Q: The target is a DUF4304 domain-containing protein from Bacteroidales.

Target sequence: MALKIANKLSLHHHKQIAYKFLNHNNFLMVAGFCVEPNRFQSNTFSIRYFIQPLYIKFDYIDLSLGDVIGEWEYTEIDTSLDEICRVYNDKLSHLNSIIDVVNAVLNCQIRFYGSSVARTELFAYSYLVLNEYAQAIPFLTTLITLNDDDNKEWYSPIISSATHICKLIQHNNYAEVSDIMLLWQSYTRGKLGV

Starting minibinder sequence: SDEIARIFYRRVKATLKRLADSDEGKRFSRGLRRFLHLLLDDPEQEAEMQRVGRRATQEELDRIDSMNFDELRMLLLRMGFDLGFRVID

Predicted structure:
Amino acid sequence: MALKIANKLSLHHHKQIAYKFLNHNNFLMVAGFCVEPNRFQSNTFSIRYFIQPLYIKFDYIDLSLGDVIGEWEYTEIDTSLDEICRVYNDKLSHLNSIIDVVNAVLNCQIRFYGSSVARTELFAYSYLVLNEYAQAIPFLTTLITLNDDDNKEWYSPIISSATHICKLIQHNNYAEVSDIMLLWQSYTRGKLGV
Amino acid sequence: SDEIARIFYRRVKATLKRLADSDEGKRFSRGLRRFLHLLLDDPEQEAEMQRVGRRATQEELDRIDSMNFDELRMLLLRMGFDLGFRVID
């Protein structure tokens, strides 16, 4: 199914995803579709559209920025492709760069239903990619000040990364900020196979 | 009701956190487990889970503690709450 979507829309294909790259100075997002077979109804599948920044360090497909398109039987492939094309033209085809995605989220044109921490990471690191260091600082500060006794283990890597990046910015070491984020991107690309 | 919504949220949150840290959850990466823990303690996601949980039946509430990941994920999706991740196949 993902290969059929990719061929129809001239997108890249890897396993369950069909996608294009959004690029800004070698920093990447993927934008596309994720296919999931229904484990409870073997003759059905569901499809989501999504956008994922690769310069945030992940080892899974993050569908928080996007939405469910629908669920179909495999006999309905042509109907599903028509709806996928409609959603592509409505939600994704006009996205050409990272700033387009940031603006789409700010204008509520693309749904974000992840955690507030994940939203803060999206804005913090996207503004850094765009060289908008002053705009990134409030978001980085929010990450640094995360404090929840029940979540200290889970917050610690997020706080540590944001703190390190902020110190580099304070010392005008913007090249090292970019180097670190390109390393994060290399990790994420390797884990996703994109 | 508001009471049903709070019970639904508390039971779903506790069960998902326990499952994420169990043997079943060990197939998840550390990054994905972090995602789940952060999502479940997020105030906006708490409000959304309570909103969808207002429609939970007593039978559903009573079963939450015994559900596995796939069952609980299916329940949440039918109620309109998506966890928002996928592991690479």

A: All structures here are predicted, and the binding outcomes are computed from them rather than measured.

Q: The binder's loop residue Phe85 rests against target Tyr60. Does p.Phe85Leu improve binding?

A: No, it is predicted to make binding worse, so the starting design remains the running best. Leu85 loses Tyr60 and only grazes target Ile61 and Leu63. The broad phenyl ring probably pairs with the tyrosine in a way leucine cannot.

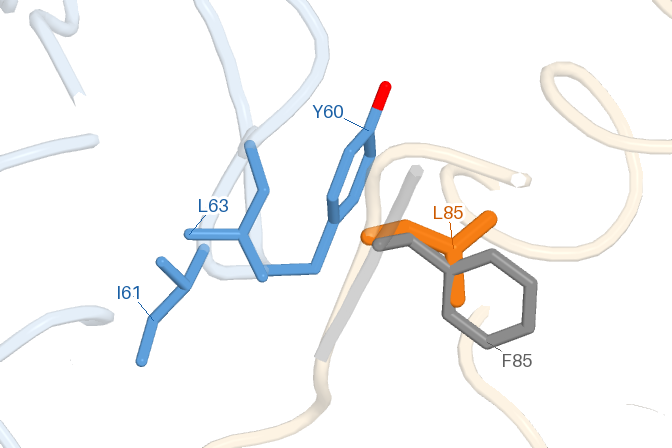
The p.Phe85Leu site, with the old side chain in gray, the new one in orange, and target Tyr60, Ile61 and Leu63 in blue. Throughout, dashed lines are the polar contacts of just the one model drawn; the text goes by what most predictions agree on, which may be fewer bonds.

Q: In binder helix 3, Arg30 forms a salt bridge with target Glu153 and touches Trp154. Does the p.Arg30Glu variant represent an improvement?

A: Yes, a predicted improvement, and it becomes the running best. Glu30 sits near the like charge of Glu153, so its own contacts don't explain the gain. The benefit may be indirect: binder Arg34 now hydrogen-bonds to the backbone of target Trp154 and meets Pro157.

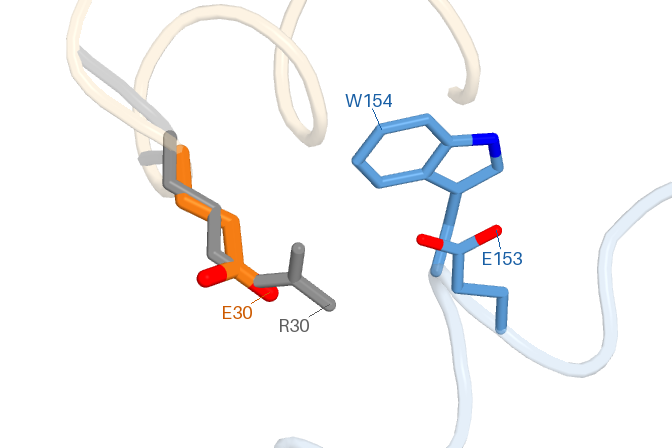
The p.Arg30Glu mutation beside target Glu153 and Trp154.

Q: Binder Leu38, also in helix 3, nestles against target Asn151, Trp154 and Tyr155. Does p.Leu38Ser bind more tightly than the running best?

A: No; predicted binding is far weaker, and leucine stays. Ser38 hydrogen-bonds to target Ser115 and touches Val117, but leaves both aromatic rings. A small polar group likely cannot replace leucine's hydrophobic bulk.

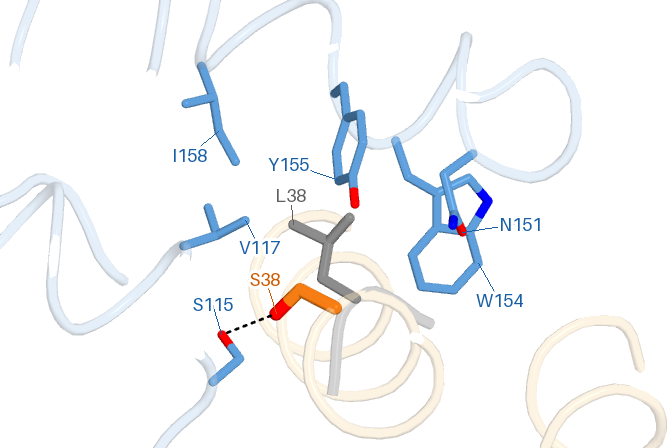
The p.Leu38Ser mutation among target Ser115, Val117, Asn151, Trp154 and Tyr155.

Q: Next door, binder Leu39 lies on target Gly114 and Ser115. Suppose someone swaps in p.Leu39Tyr. Is that an upgrade?

A: No, a predicted downgrade, so it is dropped. Tyr39 meets the same two residues, leaving no obvious cause in the contacts. Its larger, rigid ring may fit less well against this target loop.

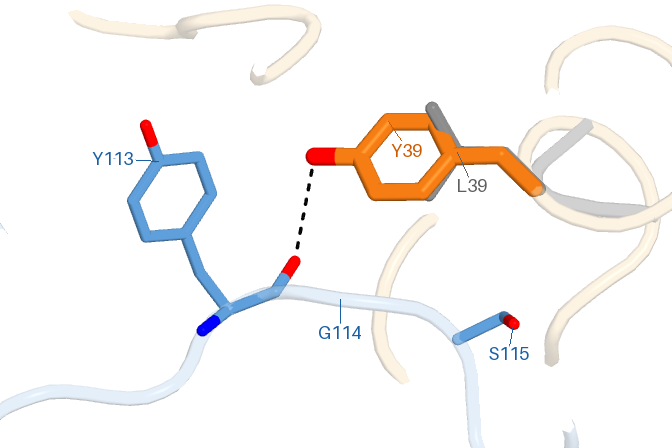
The p.Leu39Tyr mutation against target Tyr113, Gly114 and Ser115.

Q: Asp41, at the end of binder helix 3, hydrogen-bonds to target Asn151. Hypothetically, would p.Asp41Gly make binding worse or better?

A: Worse, by prediction, so aspartate remains. Gly41 has no side chain to make that bond and hardly reaches Asn151. The missing bond is a plausible cause, and glycine may also loosen the helix.

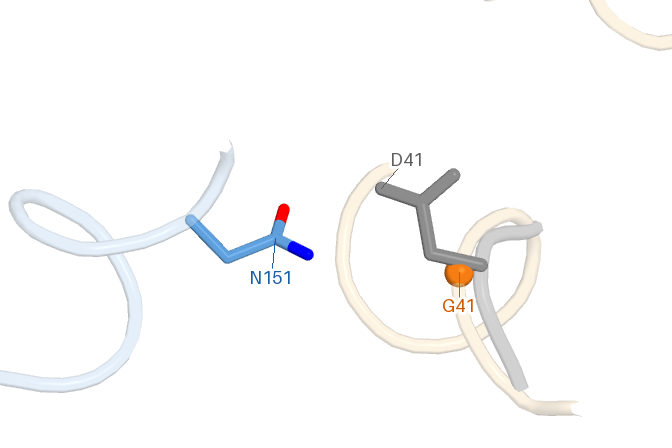
The p.Asp41Gly mutation next to target Asn151.

Q: In binder helix 3, Phe35 touches target Tyr60, and Leu38 meets target Asn151, Trp154 and Tyr155. Binder loop residue Asp82 forms a salt bridge with target Arg48. Tell me if p.Phe35Trp/p.Leu38Thr/p.Asp82Glu compromises binding.

A: Yes, predicted binding is severely compromised, and none is kept. Trp35 still meets Tyr60, while Glu82 keeps the salt bridge and touches target Tyr113. Thr38 contacts target Val117 and Tyr155. Given the serine result, losing Leu38 is a reasonable suspect, but this variant cannot separate the three.

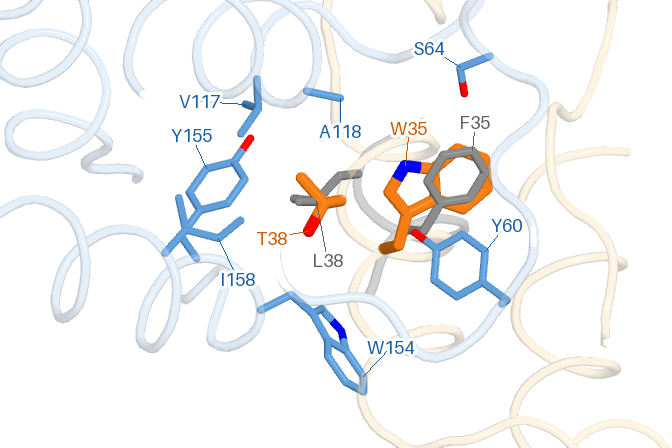
The p.Phe35Trp/p.Leu38Thr mutations with target Tyr60, Val117, Trp154 and Tyr155.

Q: Binder loop residue Gly84 makes backbone-to-backbone hydrogen bonds with target Leu63 and Ser64. Does p.Gly84Pro improve binding?

A: Yes, it is predicted to, and it joins the running best. Pro84 keeps the bond to Leu63, gives up the one to Ser64, and presses against both residues and target Tyr113. Its ring probably adds useful nonpolar surface and may stiffen the loop in a suitable shape.

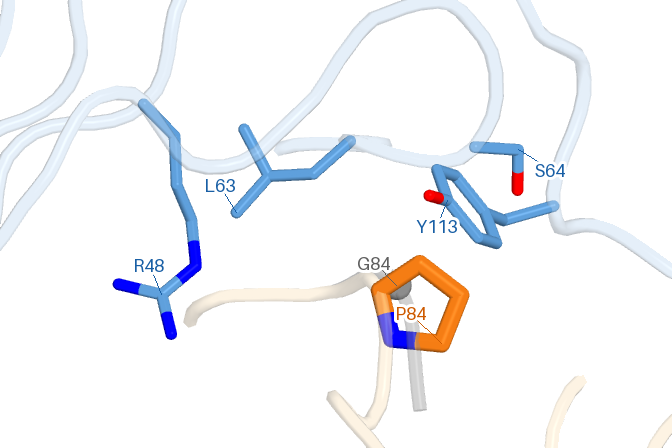
The p.Gly84Pro mutation near target Arg48, Leu63, Ser64 and Tyr113.

Q: Leu32, early in binder helix 3, leans on target Tyr60. Is the p.Leu32Gln variant an improvement?

A: No, a predicted regression, and the running best stands. Gln32 still touches Tyr60, though contacts fade elsewhere, including binder Leu38 with target Asn151. In these surroundings, a polar amide may be a poorer partner for the ring than leucine.

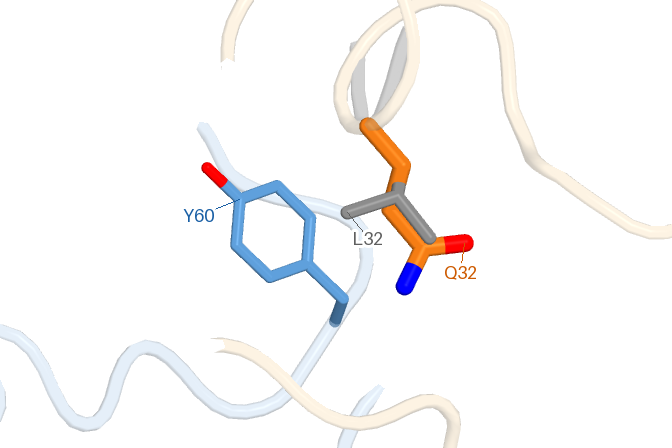
The p.Leu32Gln mutation beside target Tyr60.

Q: Binder loop residue Arg86 forms a salt bridge with target Glu36, touches Cys34, Ile61 and Leu63, and shares a backbone hydrogen bond with Ile61. It also lies near target Arg48. Does p.Arg86Asn bind more tightly than the running best?

A: Yes, it is modelled to bind more tightly and is carried forward. Asn86 retains the backbone bond and the Cys34 and Ile61 contacts, and adds a hydrogen bond to target Gln16. That bond and relief from repulsion by Arg48 may outweigh the lost salt bridge.

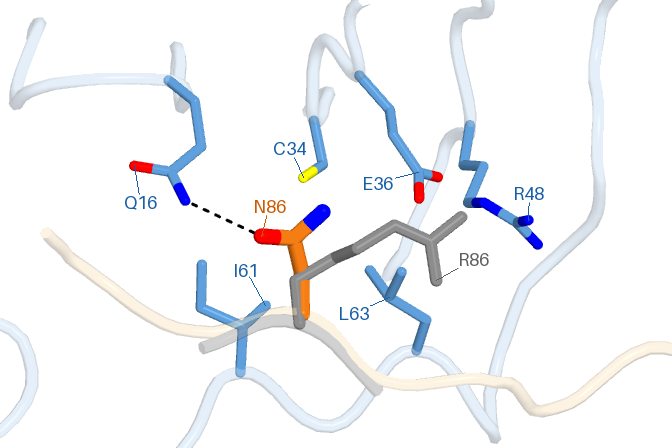
The p.Arg86Asn mutation among target Gln16, Cys34, Glu36, Arg48 and Ile61.

Q: With Asn86 in the binder, its Leu32 still rests on target Tyr60. Suppose p.Leu32Gln goes in now. Would that be an upgrade?

A: No, a large predicted downgrade, so it is set aside. The binder has no reliable placement on the target, which leaves no contacts to explain the drop.

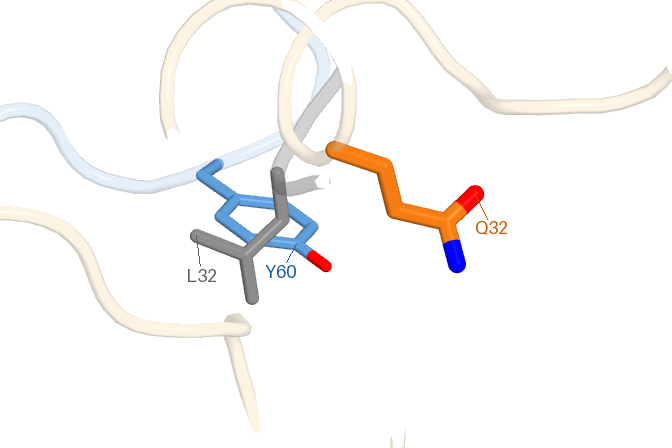
The p.Leu32Gln site with target Tyr60.

Q: Binder Leu38 now sits among target Val117, Asn151, Trp154 and Tyr155. Would p.Leu38Trp make binding worse or better?

A: Far worse in the prediction, so leucine stays. Trp38 lies against target Tyr113 and Gly114 instead, and the binder shifts, pulling its Arg34 off target Trp154. The indole seems too large for leucine's space. Together with serine, this suggests a need for hydrophobic bulk of moderate size.

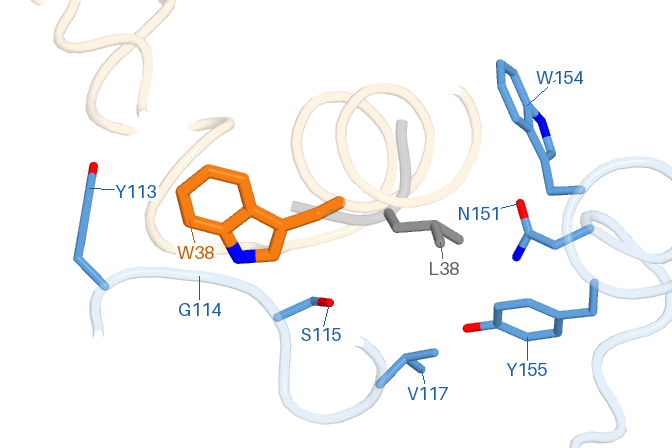
The p.Leu38Trp mutation with target Tyr113, Gly114, Val117, Trp154 and Tyr155.

Q: Binder Leu32 and Phe35 both contact target Tyr60, and Met74 in binder helix 6 touches target Phe40. Tell me if p.Leu32Gln/p.Phe35His/p.Met74Leu compromises binding.

A: It doesn't; predicted binding strengthens, and all three enter the running best. Gln32 and His35 both touch Tyr60, and His35 also hydrogen-bonds to it. Leu74 reaches target Asn38 as well as Phe40, and binder Leu77 gains target Val68. Since Gln32 alone fares poorly, its companions may offset it or give it a more suitable polar neighbor, but no single mutation can take the credit.

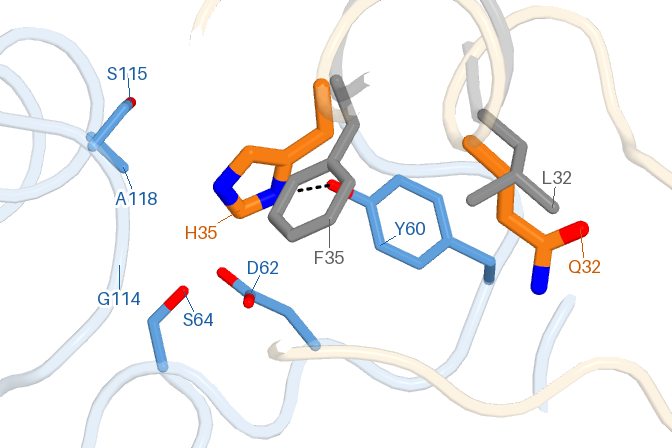
The p.Leu32Gln/p.Phe35His mutations around target Tyr60, Asp62 and Ser64.

Q: Binder loop residue Asp42 touches target Ser115 and Ser116, hydrogen-bonding to the latter's backbone and side chain. Does p.Asp42Asn improve binding?

A: No, computed binding is much worse, and aspartate is retained. Asn42 only brushes the serines, and binder Glu44 loses its salt bridge with target Arg119. A carboxylate accepts hydrogen bonds through both oxygens, so replacing one with a donor probably spoils the fit to Ser116.

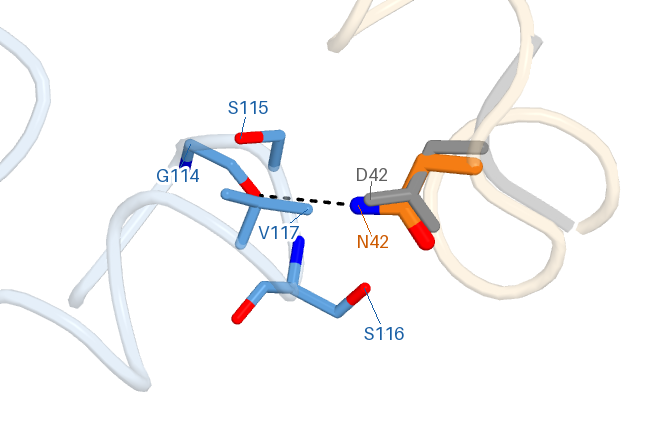
The p.Asp42Asn mutation by target Gly114, Ser115, Ser116 and Val117.

Q: Arg73 in binder helix 6 forms a salt bridge with target Glu36, close to the like charge of target Arg48. Does p.Arg73Leu represent an improvement?

A: No, a predicted regression, so arginine stays. Leu73 only skims target Phe40. Losing the pairing with Glu36 apparently costs more than removing the repulsion saves, even though binder Asp70 gains a salt bridge to target Arg39.

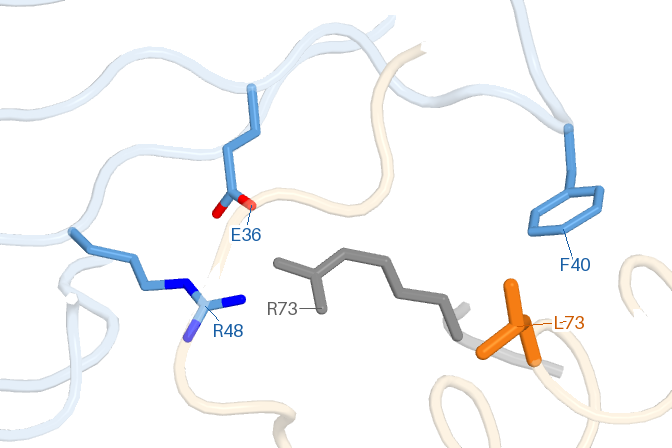
The p.Arg73Leu mutation near target Glu36, Phe40 and Arg48.

Q: Arg34 in binder helix 3 lies along target Trp154 and Ile158 and hydrogen-bonds to the tryptophan's backbone. Does p.Arg34Ile bind more tightly than the running best?

A: No, predicted binding is essentially unchanged, and it is not adopted. Ile34 keeps only the packing against Trp154. New contacts may compensate: binder Leu38 reaches Ile158, and binder Asp41 trades its bond with target Asn151 for a salt bridge to Lys152.

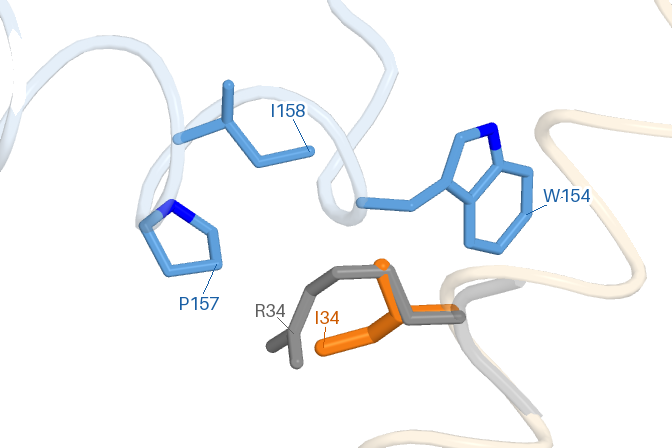
The p.Arg34Ile mutation with target Trp154, Pro157 and Ile158.

Q: Binder loop residue Val87 has no consistent contact with the target. Suppose someone swaps in p.Val87Met. Is that an upgrade?

A: No, the prediction is more of a wash, so valine remains. Met87 makes only glancing contact with target Glu36 and Arg39, probably too little to matter.

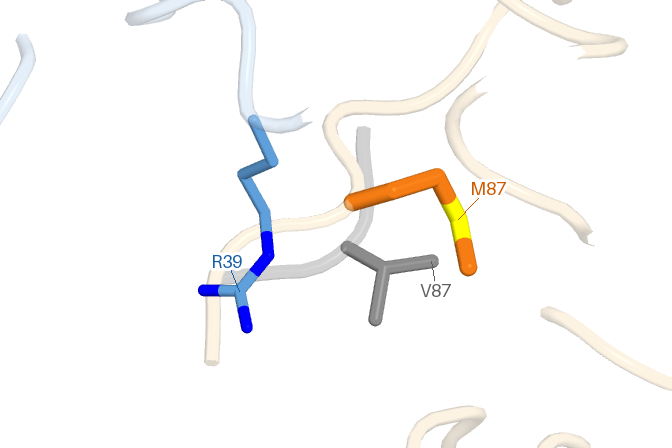
The p.Val87Met mutation near target Arg39.

Q: Arg33 in binder helix 3 rests against target Trp154. Hypothetically, would p.Arg33Leu make binding worse or better?

A: Neither, as modelled, and the running best is unchanged. Leu33 also lies on Trp154, suggesting that this contact needs only a nonpolar surface, which leucine and arginine's carbon chain both offer.

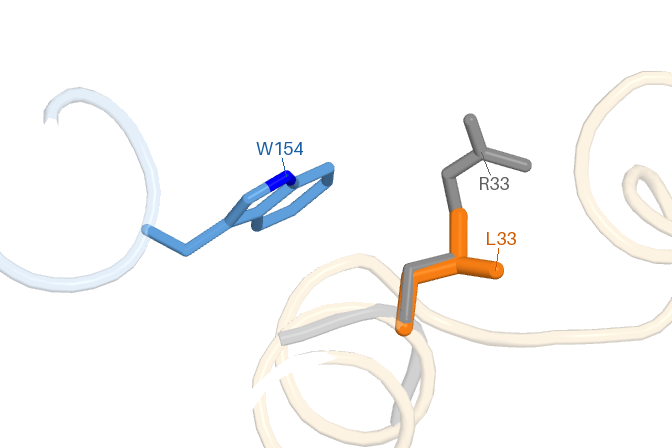
The p.Arg33Leu mutation beside target Trp154.

Q: Which design is best overall?

A: The one carrying p.Arg30Glu/p.Leu32Gln/p.Phe35His/p.Met74Leu/p.Gly84Pro/p.Arg86Asn. Its predicted binding is far better than the starting design's, and its interface is modelled with confidence.

Final sequence: SDEIARIFYRRVKATLKRLADSDEGKRFSEGQRRHLHLLLDDPEQEAEMQRVGRRATQEELDRIDSMNFDELRLLLLRMGFDLPFNVID

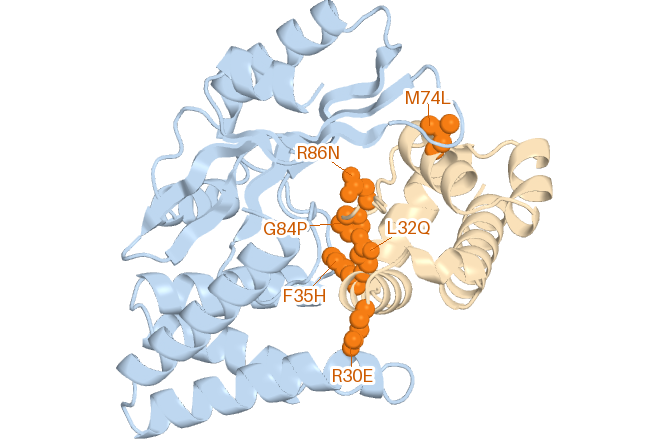
The whole final complex, with the target in pale blue, the binder in pale orange, and side chains that differ from the start as orange spheres.

Q: What does this target want from a binder?

A: The predictions most strongly favor a medium-sized hydrophobic side chain at binder position 38, where leucine ends up against target Val117 and Tyr155, and aspartate at 42 to hydrogen-bond with target Ser116. Nearby, they prefer binder Leu39 against target Gly114 and Ser115, and binder Asp41 facing target Asn151.

Around target Tyr60, they favor an aromatic ring at binder position 85. Binder Gln32 is favored only in company with His35 and Leu74. Elsewhere in the binder, they prefer Arg73 to pair with target Glu36, a rigid Pro84 against target Ser64 and Tyr113, and neutral Asn86 over arginine. Glu30 is also preferred to arginine, for no clear reason. Binder positions 33, 34 and 87 each tolerate the hydrophobic replacement tried, without gain.

In the binder, the predictions argue against a small polar or very bulky residue at 38, an amide at 42, tyrosine at 39, glycine at 41, leucine at 73 or 85, and glutamine at 32 on its own.